User: The target is a putative toxin-antitoxin system toxin component of the PIN family.

Target sequence: MERNGARLRKPRLVLDTNVWISALLNKNGAPFRIVSRYSNGEIEIITSEALLEELREVLSRRRFEQKYRITREDIEAYTAMIRQRAVVVETTGGVFGCEDPDDDVAIETAIKGRADAVVSGDAHLTGDYNLVALLN

Starting nanobody binder, numbered sequentially: QVQLVESGGGLVQAGGSLRLSCAASGYTDSINLMGWYRQAPGKERELVAGIFGSDPLTYYADSVKGRFTISRDNAKNTVYLQMNSLKPEDTAVYYCAALDLGRDPARYWGQGTQVTVSS

The two are predicted to dock like this:
Amino acid sequence: MERNGARLRKPRLVLDTNVWISALLNKNGAPFRIVSRYSNGEIEIITSEALLEELREVLSRRRFEQKYRITREDIEAYTAMIRQRAVVVETTGGVFGCEDPDDDVAIETAIKGRADAVVSGDAHLTGDYNLVALLN
Amino acid sequence: QVQLVESGGGLVQAGGSLRLSCAASGYTDSINLMGWYRQAPGKERELVAGIFGSDPLTYYADSVKGRFTISRDNAKNTVYLQMNSLKPEDTAVYYCAALDLGRDPARYWGQGTQVTVSS
């Protein structure tokens, strides 16, 4: 029987907004499978109020209601599901380091939350999804 | 093309328990977000509990946290609401809802089941 004496711990991940949206919209893609590992306790999610607000803002855009029938109540429920299970950290907006300024919130969240990685990918909401993990 | 059928409502004494069931049938492949809503007389319908995914994330309204539990049996396409420590304020018609986010997105509702909690 193989056993190591090292402590095993869950990966601690930040998921960017597009990963959360893709998981909501497509249960057959990689984002959904990552969220399923979170749901069943295989990984730990780090987030922040700033990231949750970004998710809320993007999902509130008119095309989501028009195309997907997503309501304000659905958006609040989804973000609350995340908040109730995730580690929520404080951010100040003072962390820079990304070529894309929109990524600064996710990077600050990862730093402040001592995450192992930020998961991001091509955010085509209805098309193919290429998931790229940024390991540290 | 999705039907939701609720059951399990009834009259119960305060402090008692009920378990609601919502069986989904039809083309359910794209249903990823389901929930229980309730509507008391003279009030707007409110979301009580929600469930997302097969290994589910869950949501509870503050008024029911710690008393209600939402769960899912994926093999039966059935969602449950276990309601414990019931209060007269929980009296309402309870509705199951599903959000289908597939090719033809739609929101489905069940017929509703009455829950009455006597003091």
């Amino acid at each position: 029987m193989e056993r190591n004496g090292a402590r095993l711990r869950k990966p601690r991940l930040v998921l960017d907004t597009n990963v959360w949206i893709s998981a909501l919209l497509n249960k057959n893609g990689a984002p959904f499978r990552i969220v399923s590992r979170y749901s069943n306790g295989e990984i730990e999610i780090i987030t922040s109020e700033a990231l949750l607000e970004e998710l809320r803002e993007v999902l509130s855009r008119r095309r989501f209601e028009q195309k997907y029938r997503i309501t304000r109540e659905d958006i609040e429920a989804y973000t609350a599901m995340i908040r109730q299970r995730a580690v929520v950290v404080e951010t100040t907006g003072g962390v820079f380091g990304c070529e894309d300024p929109d990524d600064d919130v996710a990077i600050e969240t990862a730093i402040k939350g001592r995450a192992d990685a930020v998961v991001s990918g091509d955010a085509h909401l209805t098309g193919d999804y290429n998931l790229v993990a940024l390991l540290n | 093309q999705v039907q939701l059928v609720e059951s399990g409502g009834g009259l119960v004494q305060a402090g008692g328990s009920l378990r609601l069931s919502c069986a989904a049938s039809g083309y359910t492949d794209s249903i990823n977000l389901m929930g229980w809503y309730r509507q008391a007389p003279g009030k707007e319908r409110e979301l009580v509990a929600g469930i997302f995914g097969s290994d589910p994330l869950t949501y509870y309204a503050d008024s029911v946290k710690g008393r209600f539990t939402i769960s899912r049996d994926n093999a039966k396409n059935t969602v449950y609401l276990q309601m414990n420590s019931l209060k007269p304020e929980d009296t309402a018609v309870y509705y199951c809802a599903a959000l289908d986010l597939g090719r033809d997105p739609a929101r489905y509702w069940g017929q509703g089941t009455q829950v009455t909690v006597s003091s």

Reply: All structures and binding effects here are computed predictions that only experiments could confirm.

User: What does Arg107Leu do in the binder's CDR3 loop?

Reply: Computed binding goes down sharply. Arg107 forms a salt bridge with target Asp74, which uncharged leucine cannot replace. The mutant has no reliable modelled placement, suggesting that this charge pair helps anchor the binder.

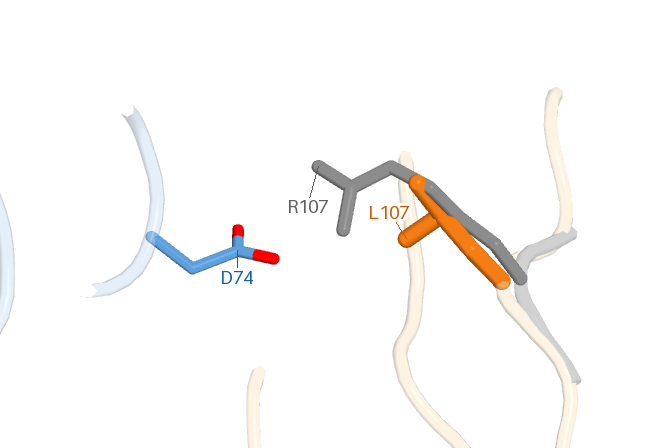
Arg107Leu is overlaid on the earlier pose near Asp74, with the old side chain gray, the new one orange and the target blue. Throughout, dashed lines are the polar contacts of just the one model drawn; the text follows the consensus of the predictions, so the two can differ.

User: What about Asp29Pro in CDR1 with Pro105Val in CDR3?

Reply: The modelled interaction gets much weaker. Originally, Asp29 makes a backbone hydrogen bond to target Lys27, and Pro105 rests against target Lys67 and Tyr68. The mutant's position is too uncertain to read contacts from. Adding or removing proline can reshape a loop, but either substitution could be responsible.

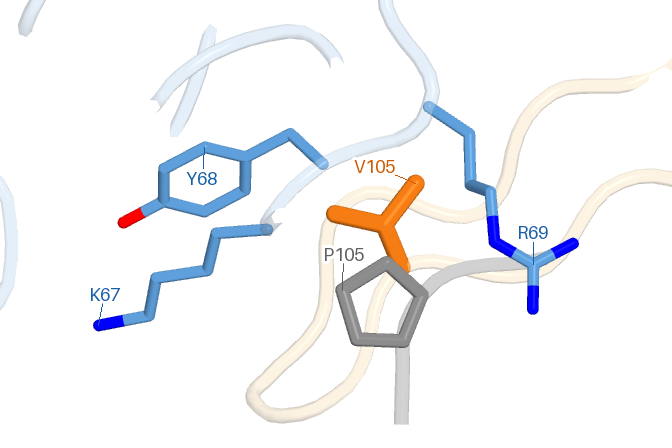
Pro105Val is overlaid on the earlier pose beside target Lys67, Tyr68 and Arg69.

User: How does Pro56Met in CDR2 fare?

Reply: Computed binding goes up, and this becomes the working design. Proline only grazes target Ser39 and Arg85. Methionine reaches target Phe32, Val35, Ser36 and Ser39, and adds a backbone hydrogen bond to Arg85. Binder Asp55 loses its contacts with target Ser39 and Asn40, but fitting a long, flexible side chain against this partly hydrophobic helix apparently outweighs that.

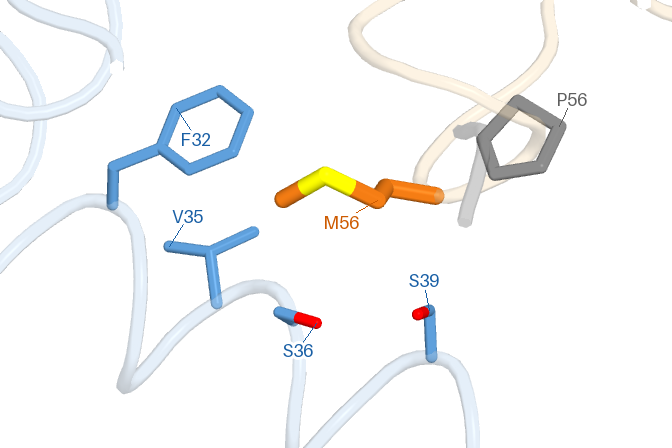
Pro56Met is shown with target Phe32, Val35, Ser36 and Ser39.

User: And Asp29Glu together with Pro105Phe?

Reply: There is a large drop in computed binding. The working design has Asp29's backbone bond to target Lys27 and Pro105's contact with target Tyr68, whereas the mutant cannot be placed dependably. Glutamate keeps the charge and phenylalanine adds bulk, but their effects cannot be separated.

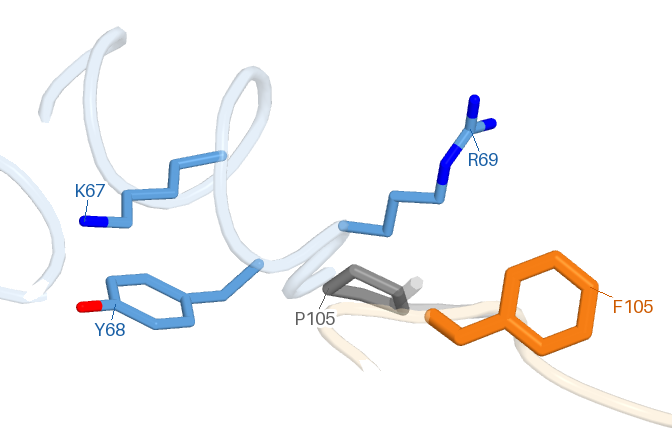
Pro105Phe is shown with target Lys67, Tyr68 and Arg69.

User: What happens with Leu33Ile in CDR1 and Gly50Met in CDR2?

Reply: The modelled interaction gets stronger, so both join the working design. Ile33 keeps leucine's contact with target Leu24 but loses Met81. Where Gly50 hardly reaches target Met81, methionine lies against both it and Ala77. Elsewhere, binder Leu47 meets target Glu73, binder Leu57 meets target Ser39, and binder Arg107 hydrogen-bonds to the backbone of target Arg69. Filling the space beside a nonpolar helix face may help, though neither substitution is tested alone.

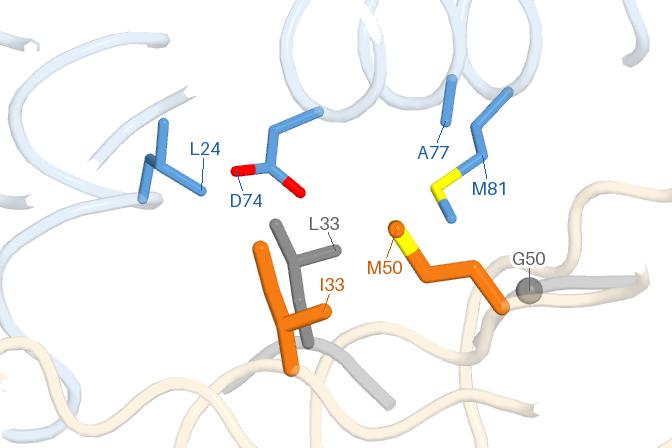
Leu33Ile and Gly50Met are shown with target Leu24, Asp74, Ala77 and Met81.

User: What if Met50Leu is combined with Pro105Val?

Reply: Computed binding stays about level, and the working design is unchanged. The shorter Leu50 loses target Met81 and only brushes Asp74 and Ala77. Val105 keeps target Tyr68 while trading Lys67 for Arg69, and binder Ile33 gains target Asp74. Valine at 105 is therefore tolerable in at least this combination.

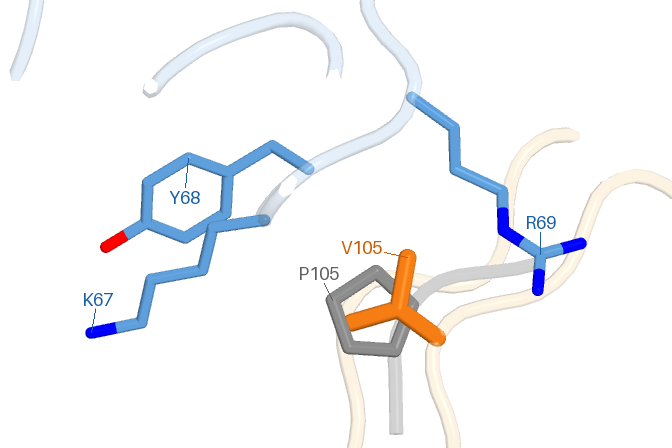
Pro105Val is shown with target Lys67, Tyr68 and Arg69.

User: Next, Arg107Gln?

Reply: This makes the modelled interaction far weaker. Arginine provides both the salt bridge to target Asp74 and the hydrogen bond to target Arg69's backbone, while glutamine merely skims Arg69. With leucine also faring poorly, the position seems to need arginine's charge and reach, beyond simple polarity.

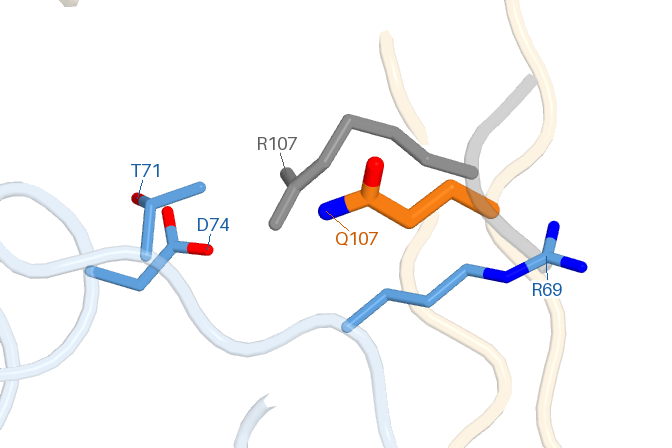
Arg107Gln is shown with target Arg69, Thr71 and Asp74.

User: How about Pro105Glu?

Reply: Computed binding falls steeply. Glutamate forms a salt bridge with target Arg69 but gives up proline's contacts with Lys67 and Tyr68. An exposed charge pair may be poor compensation for a compact, nonpolar fit against the tyrosine.

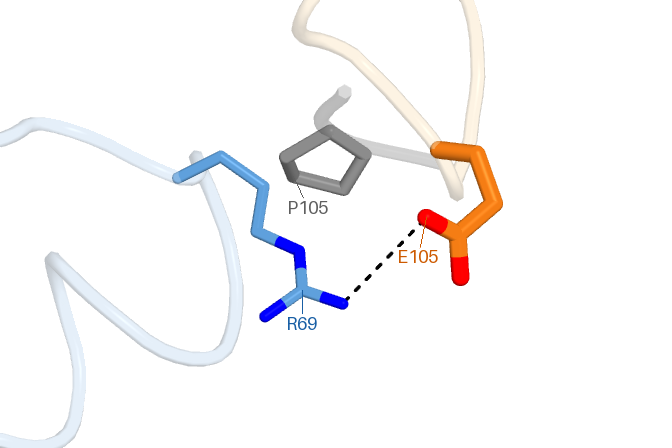
Pro105Glu is shown near target Arg69, with the old binder overlaid on the new pose.

User: What comes of Ile51Ala in CDR2 with Leu99Tyr in CDR3?

Reply: The pair greatly weakens the modelled interaction. Ala51 loses isoleucine's faint contact with target Met81. Leu99 lightly touches target Tyr68, Arg69, Ile70 and Asp74, whereas tyrosine presses against Asp74 and hydrogen-bonds to it. Meanwhile, binder Leu47 loses target Glu73, binder Pro105 loses target Tyr68, and binder Arg107 loses its bond to target Arg69. The ring may displace CDR3, although Ala51 could also loosen the binder's core.

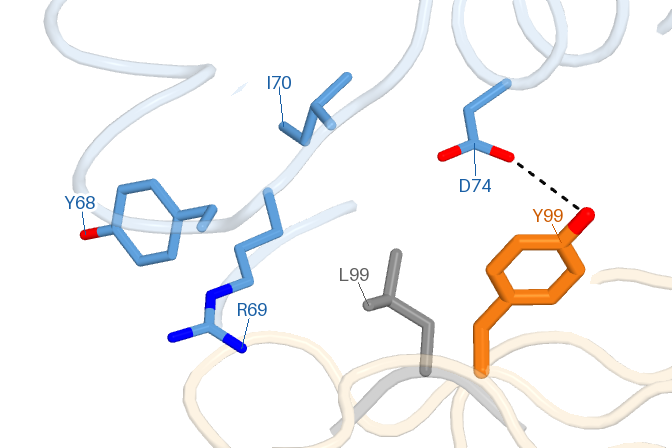
Leu99Tyr is shown with target Tyr68, Arg69, Ile70 and Asp74.

User: And Met56Asp with Arg107Tyr?

Reply: Computed binding goes down a long way. In the working design, Met56 sits against target Ser39 and Arg107 holds target Asp74 and Arg69. No trustworthy pose emerges for the mutant. Losing arginine could be enough, judging by its other replacements, so aspartate's share is unknown.

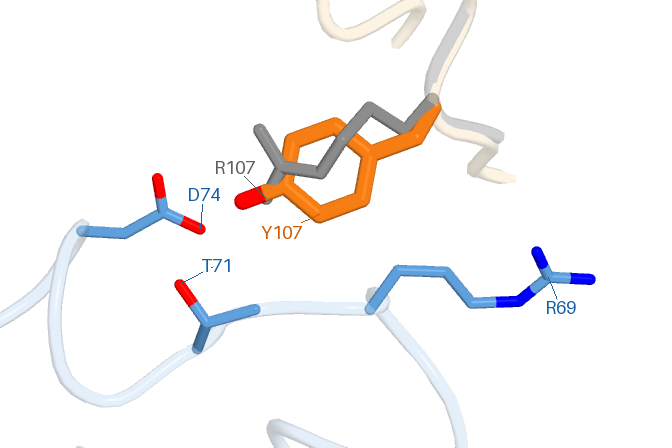
Arg107Tyr is overlaid on the earlier pose beside target Arg69, Thr71 and Asp74.

User: What does Leu99Trp do?

Reply: The modelled interaction becomes much weaker. Tryptophan replaces leucine's light contacts with close packing and a hydrogen bond at target Asp74. Binder Phe52 and Ala106 gain target Ala23 and Arg69, respectively. However, binder Leu101 and Pro105 both lose target Tyr68, and Arg107's hydrogen bond moves from target Arg69 to Thr71. As with tyrosine, a large ring seems to gain locally while unseating its neighbours.

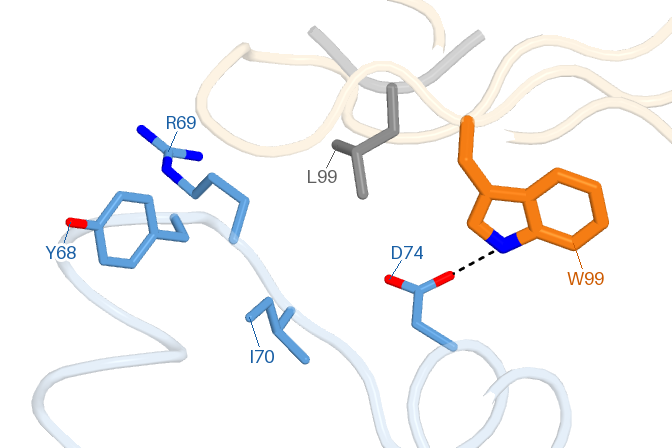
Leu99Trp is shown with target Tyr68, Arg69, Ile70 and Asp74.

User: What about Thr28Asp and Asp29Trp, both in CDR1?

Reply: Computed binding is essentially unchanged, and neither is kept. Thr28's light touch on target Lys27 disappears, as do the backbone bonds to Lys27 from binder residues 29 and 31. Neither new side chain finds a lasting partner, so these contacts appear dispensable here.

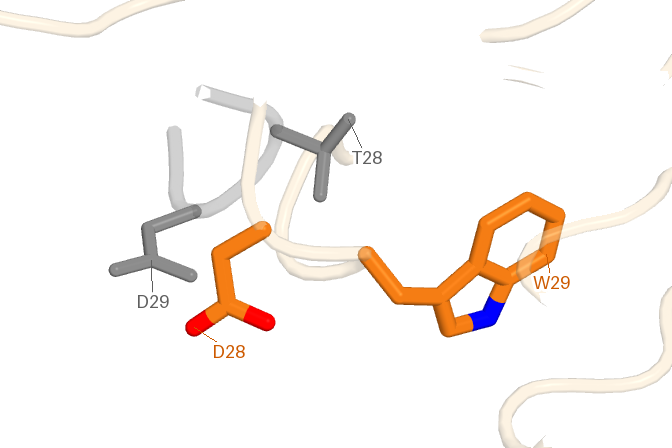
Thr28Asp and Asp29Trp are shown with the old binder overlaid on the new pose and no target residue near enough to draw.

User: How does Leu101Ile with Pro105Ser turn out, within CDR3?

Reply: The modelled interaction weakens markedly. Ile101 retains leucine's contacts with target Leu24, Leu25 and Tyr68 and adds Ile70. Ser105 touches target Tyr68 and Arg69 instead of Lys67 and Tyr68. These contacts don't explain the loss.

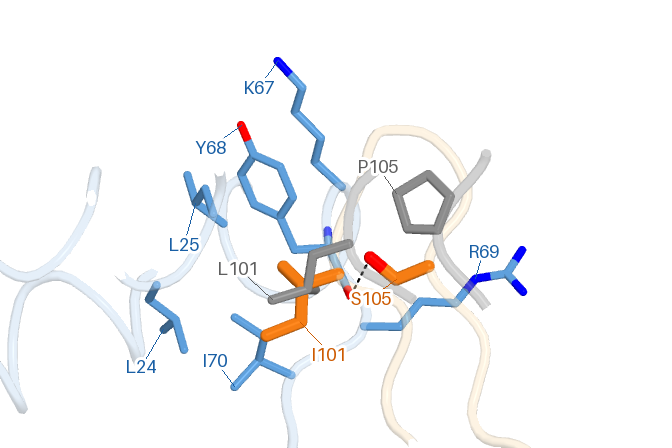
Leu101Ile and Pro105Ser are shown with target Leu24, Leu25, Lys67, Tyr68, Arg69 and Ile70.

User: And Leu101Ile with Pro105Phe?

Reply: Computed binding again drops heavily. Ile101 now keeps only target Leu25, losing Leu24 and Tyr68, while Phe105 keeps target Tyr68 but loses Lys67. Poorer coverage of this hydrophobic patch may contribute, though neither substitution is isolated.

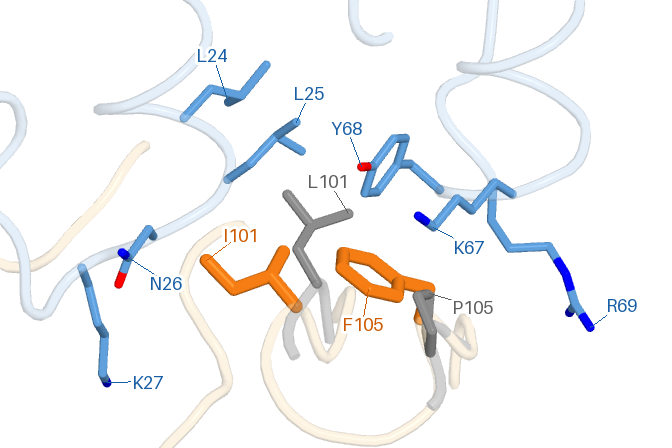
Leu101Ile and Pro105Phe are shown with target residues including Leu24, Leu25, Lys67 and Tyr68.

User: What follows from Phe52Pro and Leu57Ala in CDR2?

Reply: The result is a far weaker modelled interaction. Phe52 normally nestles among target Leu24, Phe32, Tyr78 and Met81, while Leu57 covers target Tyr38, Ser39, Met81 and Arg85. With both shrunk, the mutant's placement is uncertain. Lost hydrophobic bulk is a likely cause, and proline may also distort the loop.

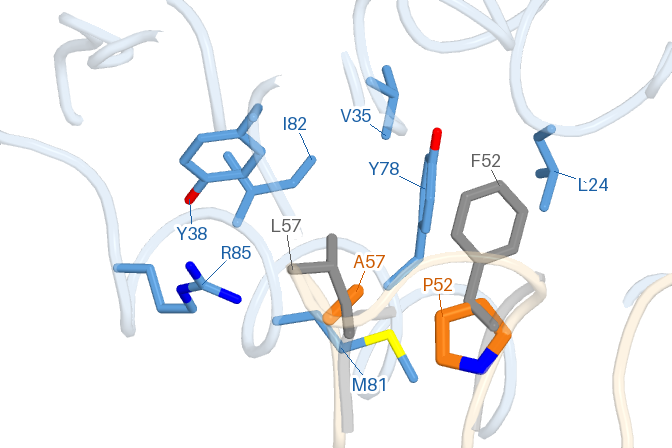
Phe52Pro and Leu57Ala are overlaid on the earlier pose near target residues including Leu24, Tyr38, Tyr78, Met81 and Arg85.

User: What about Pro105Asp?

Reply: Computed binding goes down. Proline's close fit against target Lys67 and Tyr68 gives way to glancing contacts with those residues and Arg69. Like glutamate, aspartate seems a poor replacement for that fit, despite the positive charges nearby.

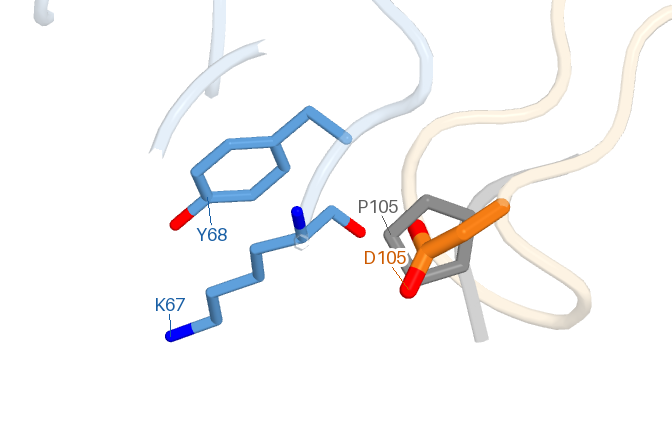
Pro105Asp is shown with target Lys67 and Tyr68.

User: What happens with Ile33Leu and Leu57Phe?

Reply: The modelled interaction gets stronger, and the working design takes both. Position 33 returns to its original leucine, still touching target Leu24. Phe57 keeps target Tyr38, Met81 and Arg85 and trades Ser39 for Val35. Binder Phe52 also gains target Ala23, and binder Met56 gains target Tyr38. A broad ring plausibly suits this largely hydrophobic surface, but the gain belongs to the pair.

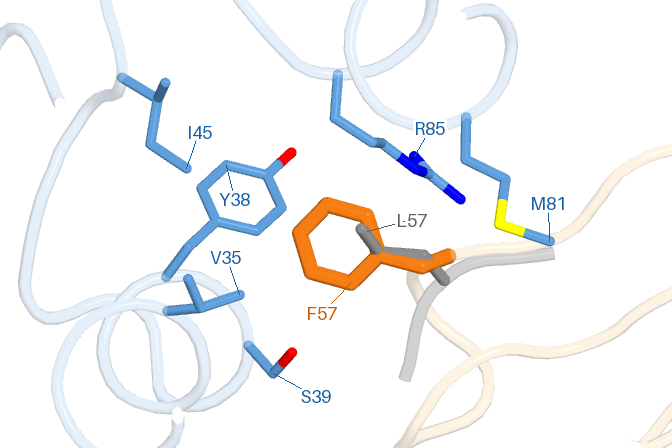
Leu57Phe is shown with target Val35, Tyr38, Ser39, Ile45, Met81 and Arg85.

User: And Thr58Lys in CDR2?

Reply: With this substitution, computed binding goes down. Lysine, like threonine, only grazes target Met81 and Gln84, while binder Met56 loses target Tyr38. A shift in the loop is possible, but the contacts give no clear cause.

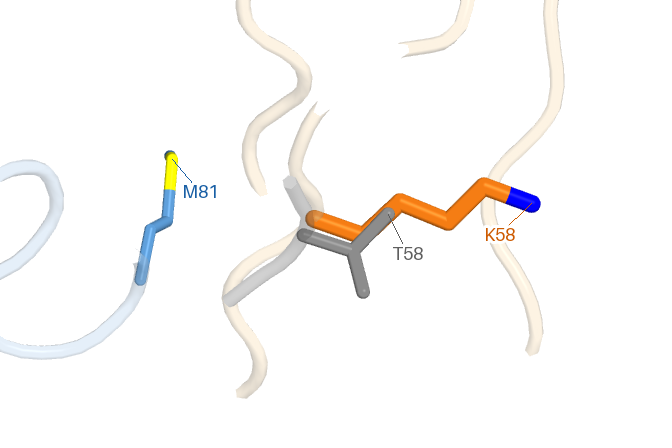
Thr58Lys is shown with target Met81.

User: Which design comes out best, and what does this target want?

Reply: The best carries Gly50Met, Pro56Met and Leu57Phe. Its modelled interaction is much stronger than the starting binder's, and its interface is predicted with confidence.

Final sequence: QVQLVESGGGLVQAGGSLRLSCAASGYTDSINLMGWYRQAPGKERELVAMIFGSDMFTYYADSVKGRFTISRDNAKNTVYLQMNSLKPEDTAVYYCAALDLGRDPARYWGQGTQVTVSS

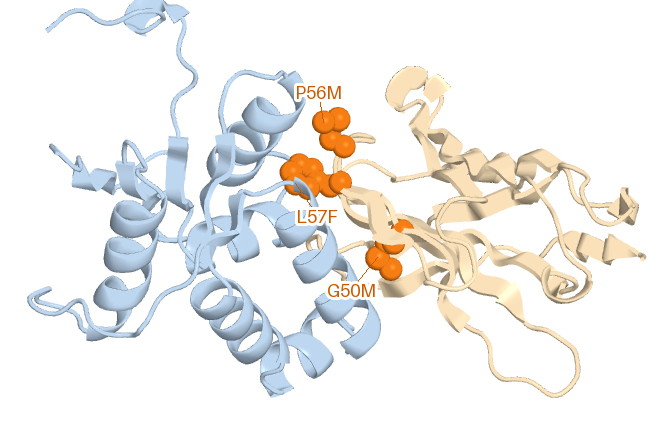
The final complex shows the target in pale blue, the binder in pale orange and the side chains that differ from the start as orange spheres.

The predictions favor substantial hydrophobic side chains in CDR2. Binder Met50 and Tyr59 cover target Met81, Phe52 sits among target Leu24, Phe32, Tyr78 and Met81, and Met56 and Phe57 extend over the surface around target Tyr38 and Arg85. Of the three retained substitutions, only Pro56Met is tested alone.

In CDR3, they favor Arg107 paired with target Asp74, Leu101 against target Leu24, Leu25, Tyr68 and Ile70, and a compact nonpolar residue, preferably proline, at 105. CDR1 contacts target Leu24 and Lys27, though binder positions 28 and 29 tolerate at least one pair of changes.

The predictions argue against replacing Arg107, shrinking 52 and 57 together, or placing large rings at 99, acids at 105 or lysine at 58. A new hydrogen bond or salt bridge appears to be a poor trade when it costs the existing fit around target Tyr68.